# Nanobody substitutions against a bacterial DUF2949 domain-containing protein

Target, a bacterial DUF2949 domain-containing protein: MNNYVSREMIIYLFNVLGLDESTIELGIKLSLKNNTPLPILLWSYGMLTIEELDKLYSFLFQKMD

Starting nanobody binder, numbered sequentially along the chain: QVQLQESGGGSVQPGGSLTLSCAASGYDFFFHSMGWFRQAPGKENEGVAAISMLGSSTTYADSVKGRFTISRDNAKDTVYLRMNSLKPEDTAIYYCASGLLSLSSLEGYKYWGQGTQVTVSS

Predicted starting complex, target first:
Amino acid sequence: MNNYVSREMIIYLFNVLGLDESTIELGIKLSLKNNTPLPILLWSYGMLTIEELDKLYSFLFQKMD
Amino acid sequence: QVQLQESGGGSVQPGGSLTLSCAASGYDFFFHSMGWFRQAPGKENEGVAAISMLGSSTTYADSVKGRFTISRDNAKDTVYLRMNSLKPEDTAIYYCASGLLSLSSLEGYKYWGQGTQVTVSS
């Protein structure tokens, strides 16, 4: 997948942050259409709090190590 | 090279069970909805079961509800169809198919397997 959407993002959103799959699927479609990172898009639509957004990116940076 | 490889087909008596597997390679399986389709001789291809990317949504044809269970293992890039209480009318070639995100029609499935034969007869 591209830099806007990754498997790790989706797993965290679903398993840790508890977003339902239909919300994630819509977010993926919009992210790819609009060339906007999925976490930022979800946050901008009110589907994530800023705290949840921060947790997700902290997780992703640790996985990149 | 995209490949969907079905396995697990065969012959069973009515009331029997089979589990079909479909191993995917050559593309990013995780992001795709997966479906099982079947075609009996002289009949049109019909949808049997489908499962969403994360597995939280499944759909079934009315003729198989309660008897068939679709599942997926995203760590193994594999989708399964557990078939119980098989009937002669379930005899068909079963195809695994892969599409993008929550597609409900044949047009939305881009990748198709070669098929595996299931025969139910006494």
């Amino acid at each position: 997948m591209n830099n806007y959407v990754s498997r790790e993002m989706i797993i965290y959103l679903f398993n840790v942050l508890g977003l339902d799959e239909s919300t994630i699927e819509l977010g993926i479609k919009l992210s790819l259409k609009n060339n906007t990172p999925l976490p930022i898009l979800l946050w901008s639509y009110g589907m994530l709090t800023i705290e949840e957004l921060d947790k997700l990116y902290s997780f992703l940076f640790q996985k990149m190590d | 090279q995209v490949q969907l490889q079905e396995s697990g087909g065969g012959s069973v008596q009515p009331g029997g069970s089979l589990t079909l597997s479909c191993a995917a390679s050559g593309y990013d399986f995780f992001f795709h909805s997966m479906g099982w389709f079947r075609q009996a001789p002289g009949k049109e291809n019909e949808g049997v079961a489908a499962i969403s990317m994360l597995g939280s949504s499944t759909t079934y044809a009315d003729s198989v509800k309660g008897r068939f269970t679709i599942s997926r293992d995203n760590a193994k890039d594999t989708v399964y169809l557990r078939m119980n209480s098989l009937k002669p009318e379930d005899t068909a070639i079963y195809y695994c198919a892969s599409g993008l995100l929550s597609l409900s029609s044949l047009e939305g499935y881009k990748y198709w397997g070669q098929g595996t034969q299931v025969t139910v007869s006494s």

All structures and effects described here are computed predictions, untested by experiment.

## 1. Variant S56K

Q: What would you expect S56K, in the binder's CDR2, to do to binding?

A: Probably weaken it, so the starting design remains the template, the best design so far. Binder S56 lies against target E21 and hydrogen-bonds to it through both backbone and side chain. Lysine could complement that glutamate's charge, yet no reliable complex emerges, suggesting that a short hydroxyl fits better.

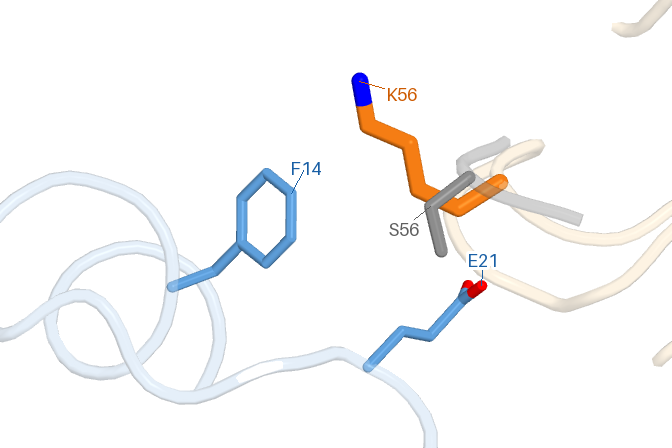
S56K near target F14 and E21, with the old side chain gray, the new one orange and target residues blue. Throughout, dashed lines are the polar contacts of just the one model drawn; the text counts only contacts that most of the models share.

## 2. Variant M53F

Q: Does M53F, in CDR2, tend to improve or spoil binding?

A: It is predicted to improve it and joins the template. Binder M53 touches target I10 and I28; phenylalanine lies against target E21, E25 and I28, keeping the backbone hydrogen bond to E21. Binder S102 also gains a backbone bond to target E25. A flat ring may cover this helical surface better than a flexible chain.

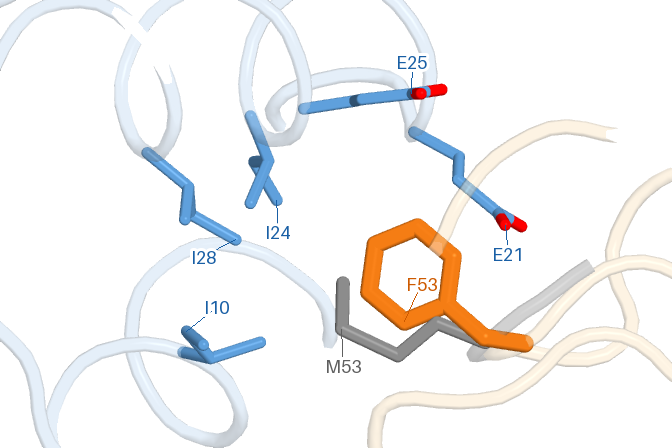
M53F beside target I10, E21, I24, E25 and I28.

## 3. Variant L103G

Q: Does L103G, in CDR3, affect how the binder holds the target?

A: It seems to: predicted binding weakens, and the template stays. Neither leucine nor glycine makes lasting contact with the target here, so the contacts leave the decline unexplained.

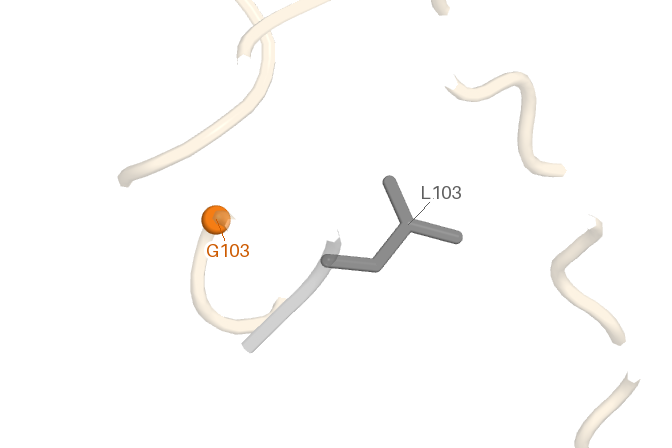
L103G, with no target residue near enough to draw.

## 4. Variant F31T

Q: Could F31T, in CDR1, weaken the interaction?

A: Yes, the predicted loss is large, and the template keeps F31. That ring rests on target R7 and I10, whereas the threonine variant cannot be placed with confidence. A small polar side chain probably cannot replace the ring's broad nonpolar surface.

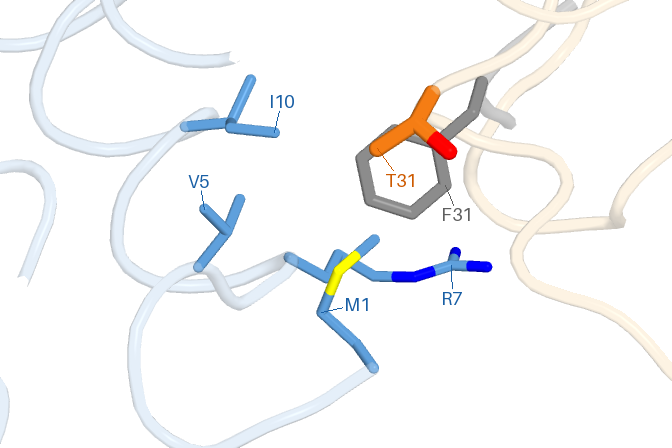
F31T beside target M1, V5, R7 and I10.

## 5. Variant L54I

Q: What, if anything, should L54I in CDR2 do to binding strength?

A: It is expected to lower it, so the template keeps L54. Both isomers touch target I10, F14, E21 and I24, but binder positions 53, 54 and 56 lose their backbone hydrogen bonds to E21. Branching nearer the backbone may distort the loop, and a new bond from binder D28 to the backbone of target M1 apparently cannot compensate.

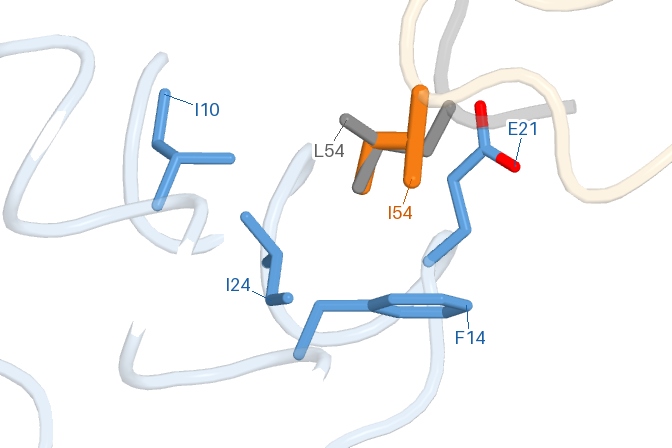
L54I among target I10, F14, E21 and I24.

## 6. Variant F53M+S56V

Q: Is F53M+S56V, in CDR2, likely to help or harm binding?

A: It is predicted to harm it greatly, and neither substitution is kept. The pair removes the binder ring covering target E21, E25 and I28 and the hydroxyl bonded to E21. No dependable binding arrangement remains, and either loss could contribute.

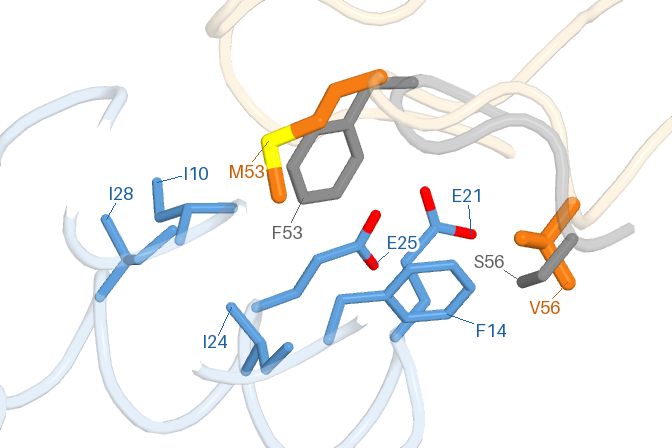
F53M+S56V beside target I10, F14, E21, I24, E25 and I28.

## 7. Variant L100F

Q: Does L100F, in CDR3, make a difference to binding?

A: It appears to: modelled binding improves, and F100 enters the template. Binder L100 has no stable partner on the target, whereas phenylalanine reaches target L32. The larger side chain plausibly extends the hydrophobic interface.

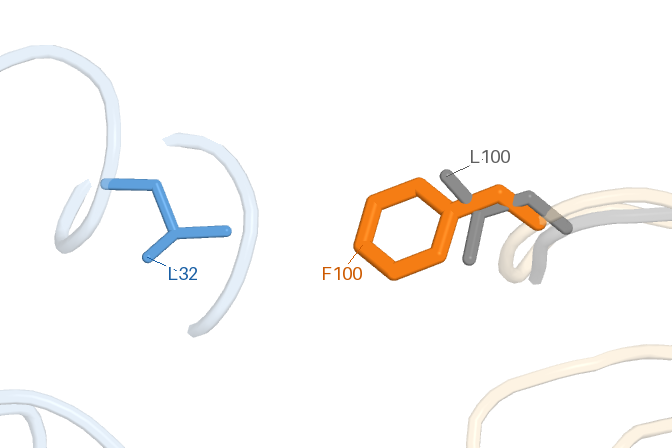
L100F beside target L32.

## 8. Variant S56V+F100L

Q: Could S56V+F100L, spanning CDR2 and CDR3, loosen the interaction?

A: Yes, it is expected to, and the template stands. Binder V56 touches target F14 and E21 but lacks serine's hydrogen bonds to E21, while binder L100 gives up target L32. Binder F31 also leaves target I10, and binder F53 loses its backbone bond to target E21. Both substitutions may share the cost.

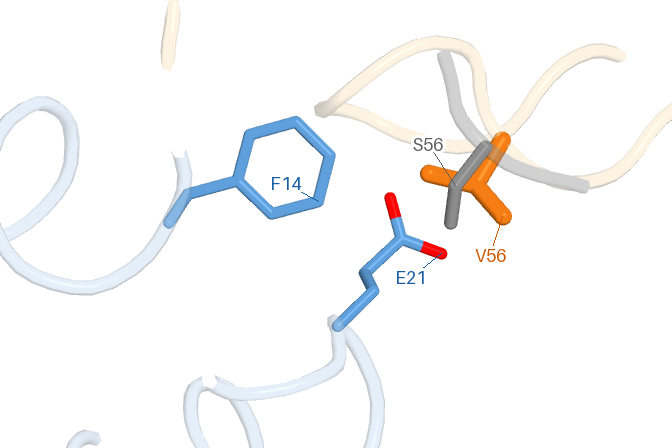
S56V beside target F14 and E21.

## 9. Variant F53W+L54F

Q: How would you expect F53W+L54F, in CDR2, to change binding?

A: The prediction is much weaker binding, so both are dropped. Binder W53 adds contact with target I10 and hydrogen-bonds to target E21 and E25, while binder F54 adds target I24. However, binder positions 53, 54 and 56 lose their backbone bonds to target E21, and binder F31 leaves target R7. The combined bulk may displace the loop.

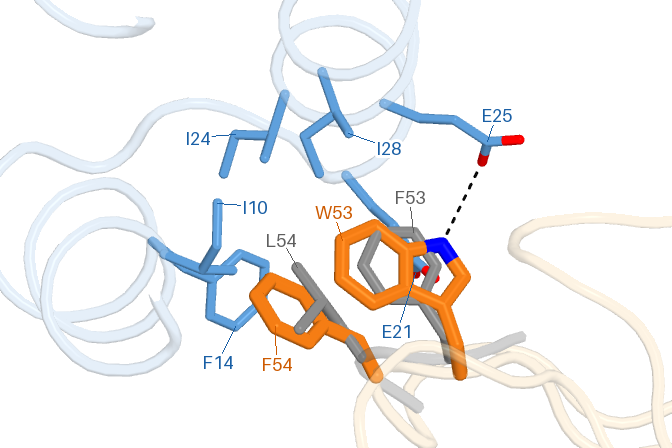
F53W+L54F among target I10, F14, E21, I24, E25 and I28.

## 10. Variant F53L

Q: Does F53L tend to strengthen or spoil binding?

A: It is predicted to spoil it badly, and the template keeps F53. Leucine preserves the backbone bond to target E21 but loses the ring's packing against target E21, E25 and I28. Binder L101 and S102 also lose their hold on target E25, as binder F31 does on target R7. Hydrophobicity alone seems insufficient here.

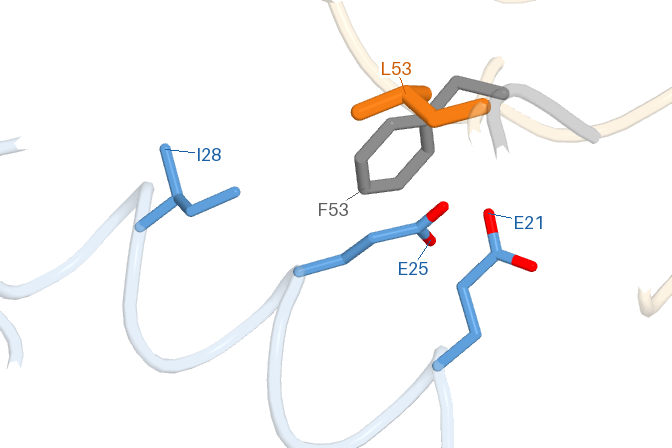
F53L beside target E21, E25 and I28.

## 11. Variant F30Y+G55H

Q: Does F30Y+G55H, spanning CDR1 and CDR2, affect binding?

A: Yes, computed binding weakens sharply, and neither is retained. In the template, F30 nestles against target R7, I10 and I11, while G55 only grazes target E21. The variant has no trustworthy placement. A hydroxyl on a largely nonpolar patch or added bulk in CDR2 could be responsible.

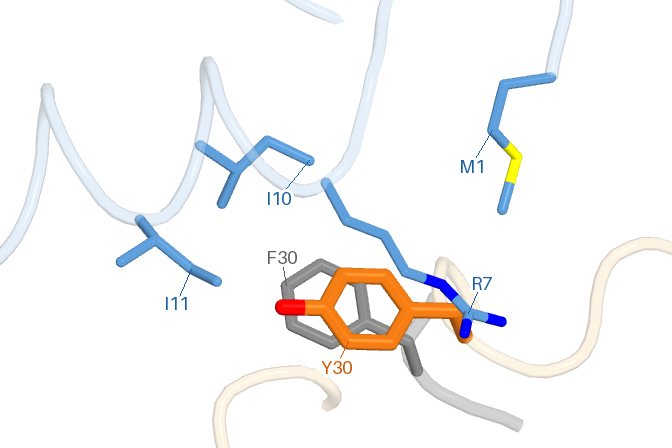
F30Y beside target M1, R7, I10 and I11.

## 12. Variant S52T

Q: Could S52T, in CDR2, weaken the interaction?

A: Unlikely; predicted binding stays similar, and the template keeps S52. Threonine also carries a hydroxyl and preserves the hydrogen bond to target E21, which may explain the tolerance, although binder F31 loses contact with target R7.

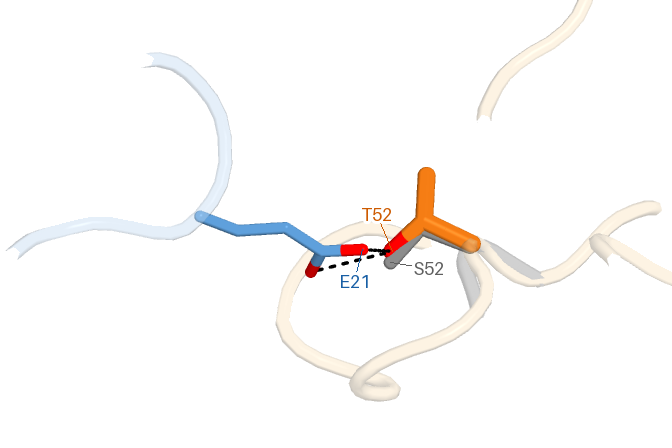
S52T beside target E21.

## 13. Variant D28Q+F53R

Q: What would you expect from D28Q+F53R, in CDR1 and CDR2?

A: Far weaker binding is predicted, so the template is unchanged. Glutamine removes the charge behind binder D28's salt bridge to target R7, and arginine replaces the ring lying across target E21, E25 and I28. Despite those nearby acidic residues, no convincing complex forms. The substitutions' separate effects are unknown.

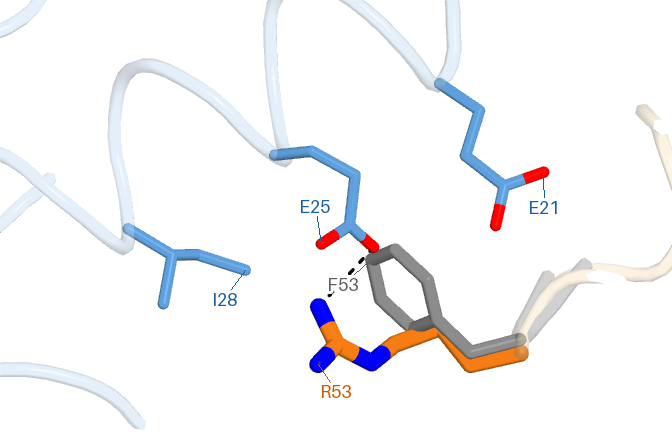
F53R beside target E21, E25 and I28.

## 14. Variant L101E+S102V

Q: Would L101E+S102V, in CDR3, improve or impair binding?

A: It is expected to impair it, and both are discarded. Binder L101 rests on target E25, I28 and K29; glutamate holds none of them, perhaps repelled by E25. Binder V102 touches target E25 but lacks serine's backbone bond. Binder F53 also leaves target E25 and I28. New links from binder G55 to target E21 and binder L103 to target L32 apparently fall short.

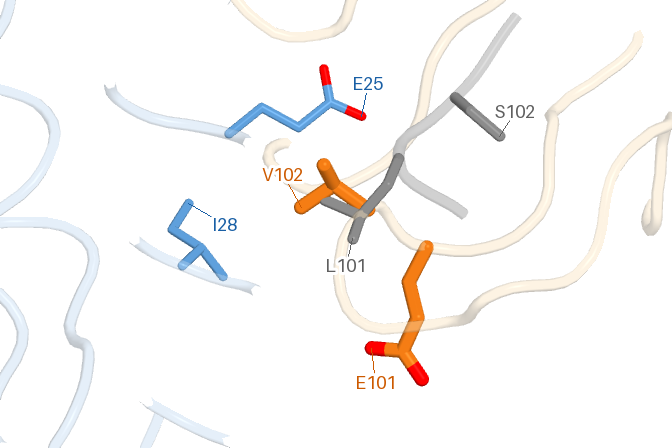
L101E+S102V near target E25 and I28, with the old binder overlaid on the new pose.

## 15. Variant L103G+K110D

Q: Does L103G+K110D, in CDR3, alter binding?

A: It seems to: predicted binding improves, and both join the template. Binder G103 now makes a backbone bond to target E25, replacing that of binder S102. New backbone bonds join binder G55 to target E21 and binder L101 to target K29, and binder F53 reaches target I10.

Binder position 110 has no lasting target contact before or after. Since L103G alone fares worse in variant 3, any benefit from glycine may depend on binder D110, F100 or both.

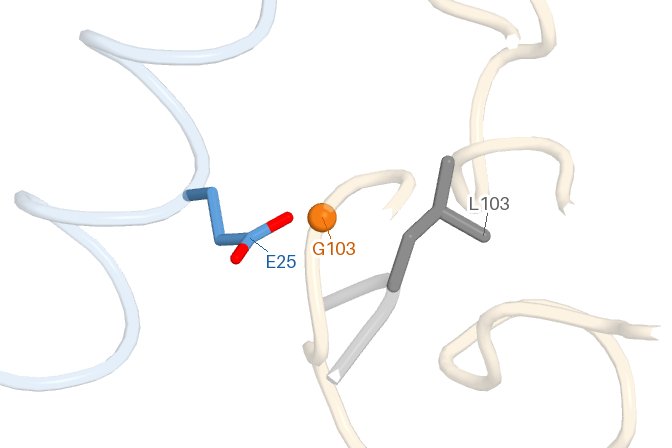
L103G beside target E25.

## 16. Variant F31Y+G99I

Q: Could F31Y+G99I, in CDR1 and CDR3, weaken the interaction?

A: Unlikely; it is predicted to strengthen it, and both are carried forward. Binder F31 touches target M1, V5, R7 and I10. Tyrosine stays against M1 and I10 and hydrogen-bonds to the backbone of target R7. Binder position 99 makes no persistent target contact either way, though isoleucine might steady CDR3. Neither substitution can be credited alone.

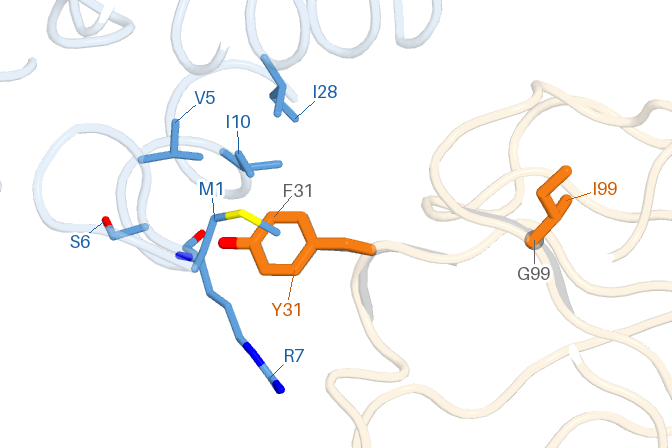
F31Y+G99I with target M1, V5, S6, R7, I10 and I28.

## 17. Variant F30D

Q: What should F30D, in CDR1, do to binding strength?

A: It is expected to reduce it greatly, so the template keeps F30. Aspartate forms a salt bridge with target R7 but sacrifices the ring's packing against target R7 and I10. Nonpolar coverage appears more valuable here than another charge pair.

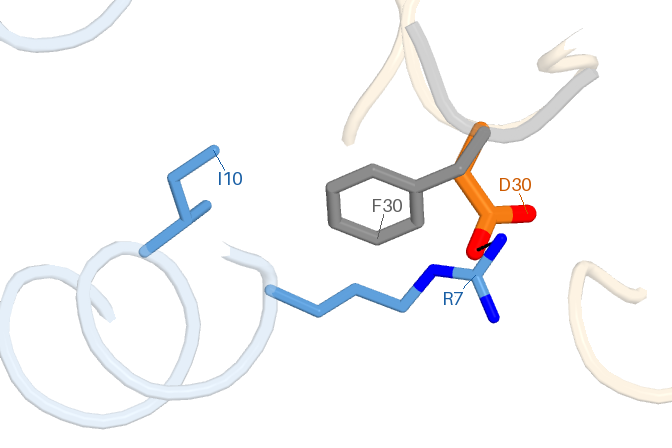
F30D beside target R7 and I10.

## 18. Variant G55N

Q: Does G55N, in CDR2, tend to help or hinder binding?

A: It is predicted to hinder it, and the template keeps G55. Both residues merely brush target E21, but with asparagine, binder F53 loses contact with target E25. Glycine may permit a loop shape that seats the nearby ring.

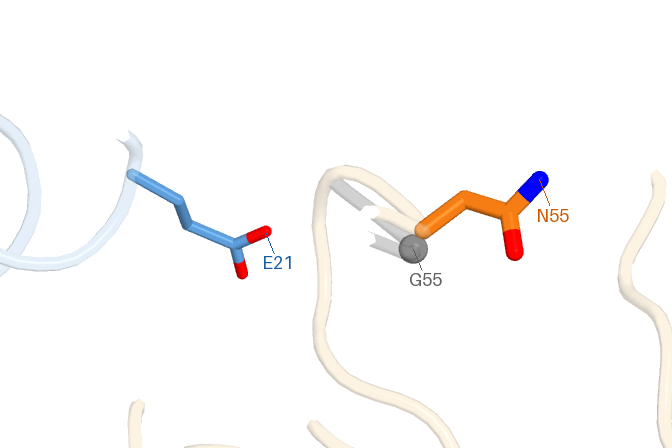
G55N beside target E21.

## 19. Variant S102A

Q: Does S102A, in CDR3, affect binding?

A: It doesn't appear to: computed binding is about the same, and the template keeps S102. Serine and alanine both only skim target E25, so the hydroxyl probably contributes little in this template.

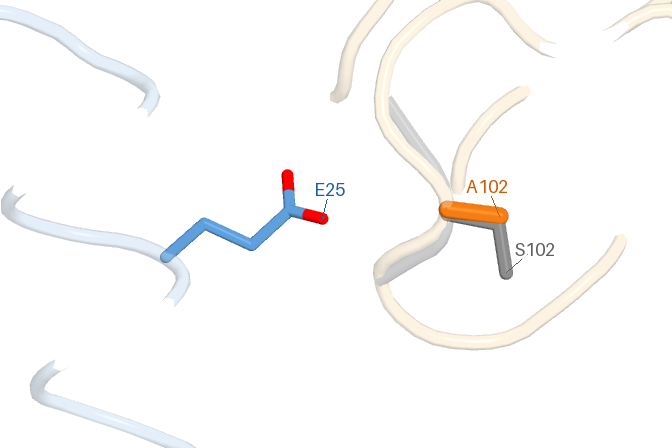
S102A beside target E25.

## What this target wants from a binder

The best design is variant 16, which carries F31Y+M53F+G99I+L100F+L103G+K110D. Its interface is confidently modelled, and it is predicted to bind far better than the starting nanobody.

Final sequence: QVQLQESGGGSVQPGGSLTLSCAASGYDFFYHSMGWFRQAPGKENEGVAAISFLGSSTTYADSVKGRFTISRDNAKDTVYLRMNSLKPEDTAIYYCASIFLSGSSLEGYDYWGQGTQVTVSS

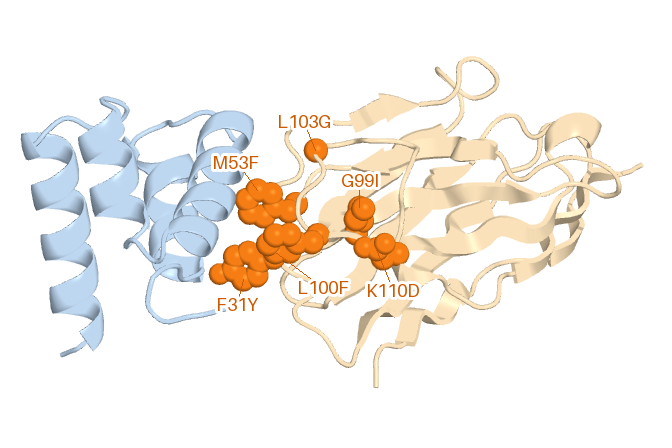
The whole final complex, with the target pale blue, the binder pale orange and side chains that differ from the start as orange spheres.

In the binder's CDR1, the predictions favor aromatic rings at 30 and 31 over target I10, with binder Y31 also bonding to the backbone of target R7. Acidic binder D28 pairs with that arginine, though its contribution is never isolated.

In CDR2, they favor a loop that grips target E21 through backbone hydrogen bonds and small hydroxyl side chains: serine or threonine at binder 52 and serine at 56. Phenylalanine suits binder 53, across target I10, E21, E25 and I28. Leucine suits binder 54, against target I10 and F14, with glycine next to it at 55.

In CDR3, they favor hydrophobic binder F100 against target L32 and binder L101 against target E25, I28 and K29. Binder G103 is favored only in company with D110, and I99 is seen only alongside Y31.

The predictions argue against small polar residues at binder 30 or 31, against replacing binder F53 or G55, and against trading the hydrogen bonds to target E21 for extra bulk or an apparently complementary charge.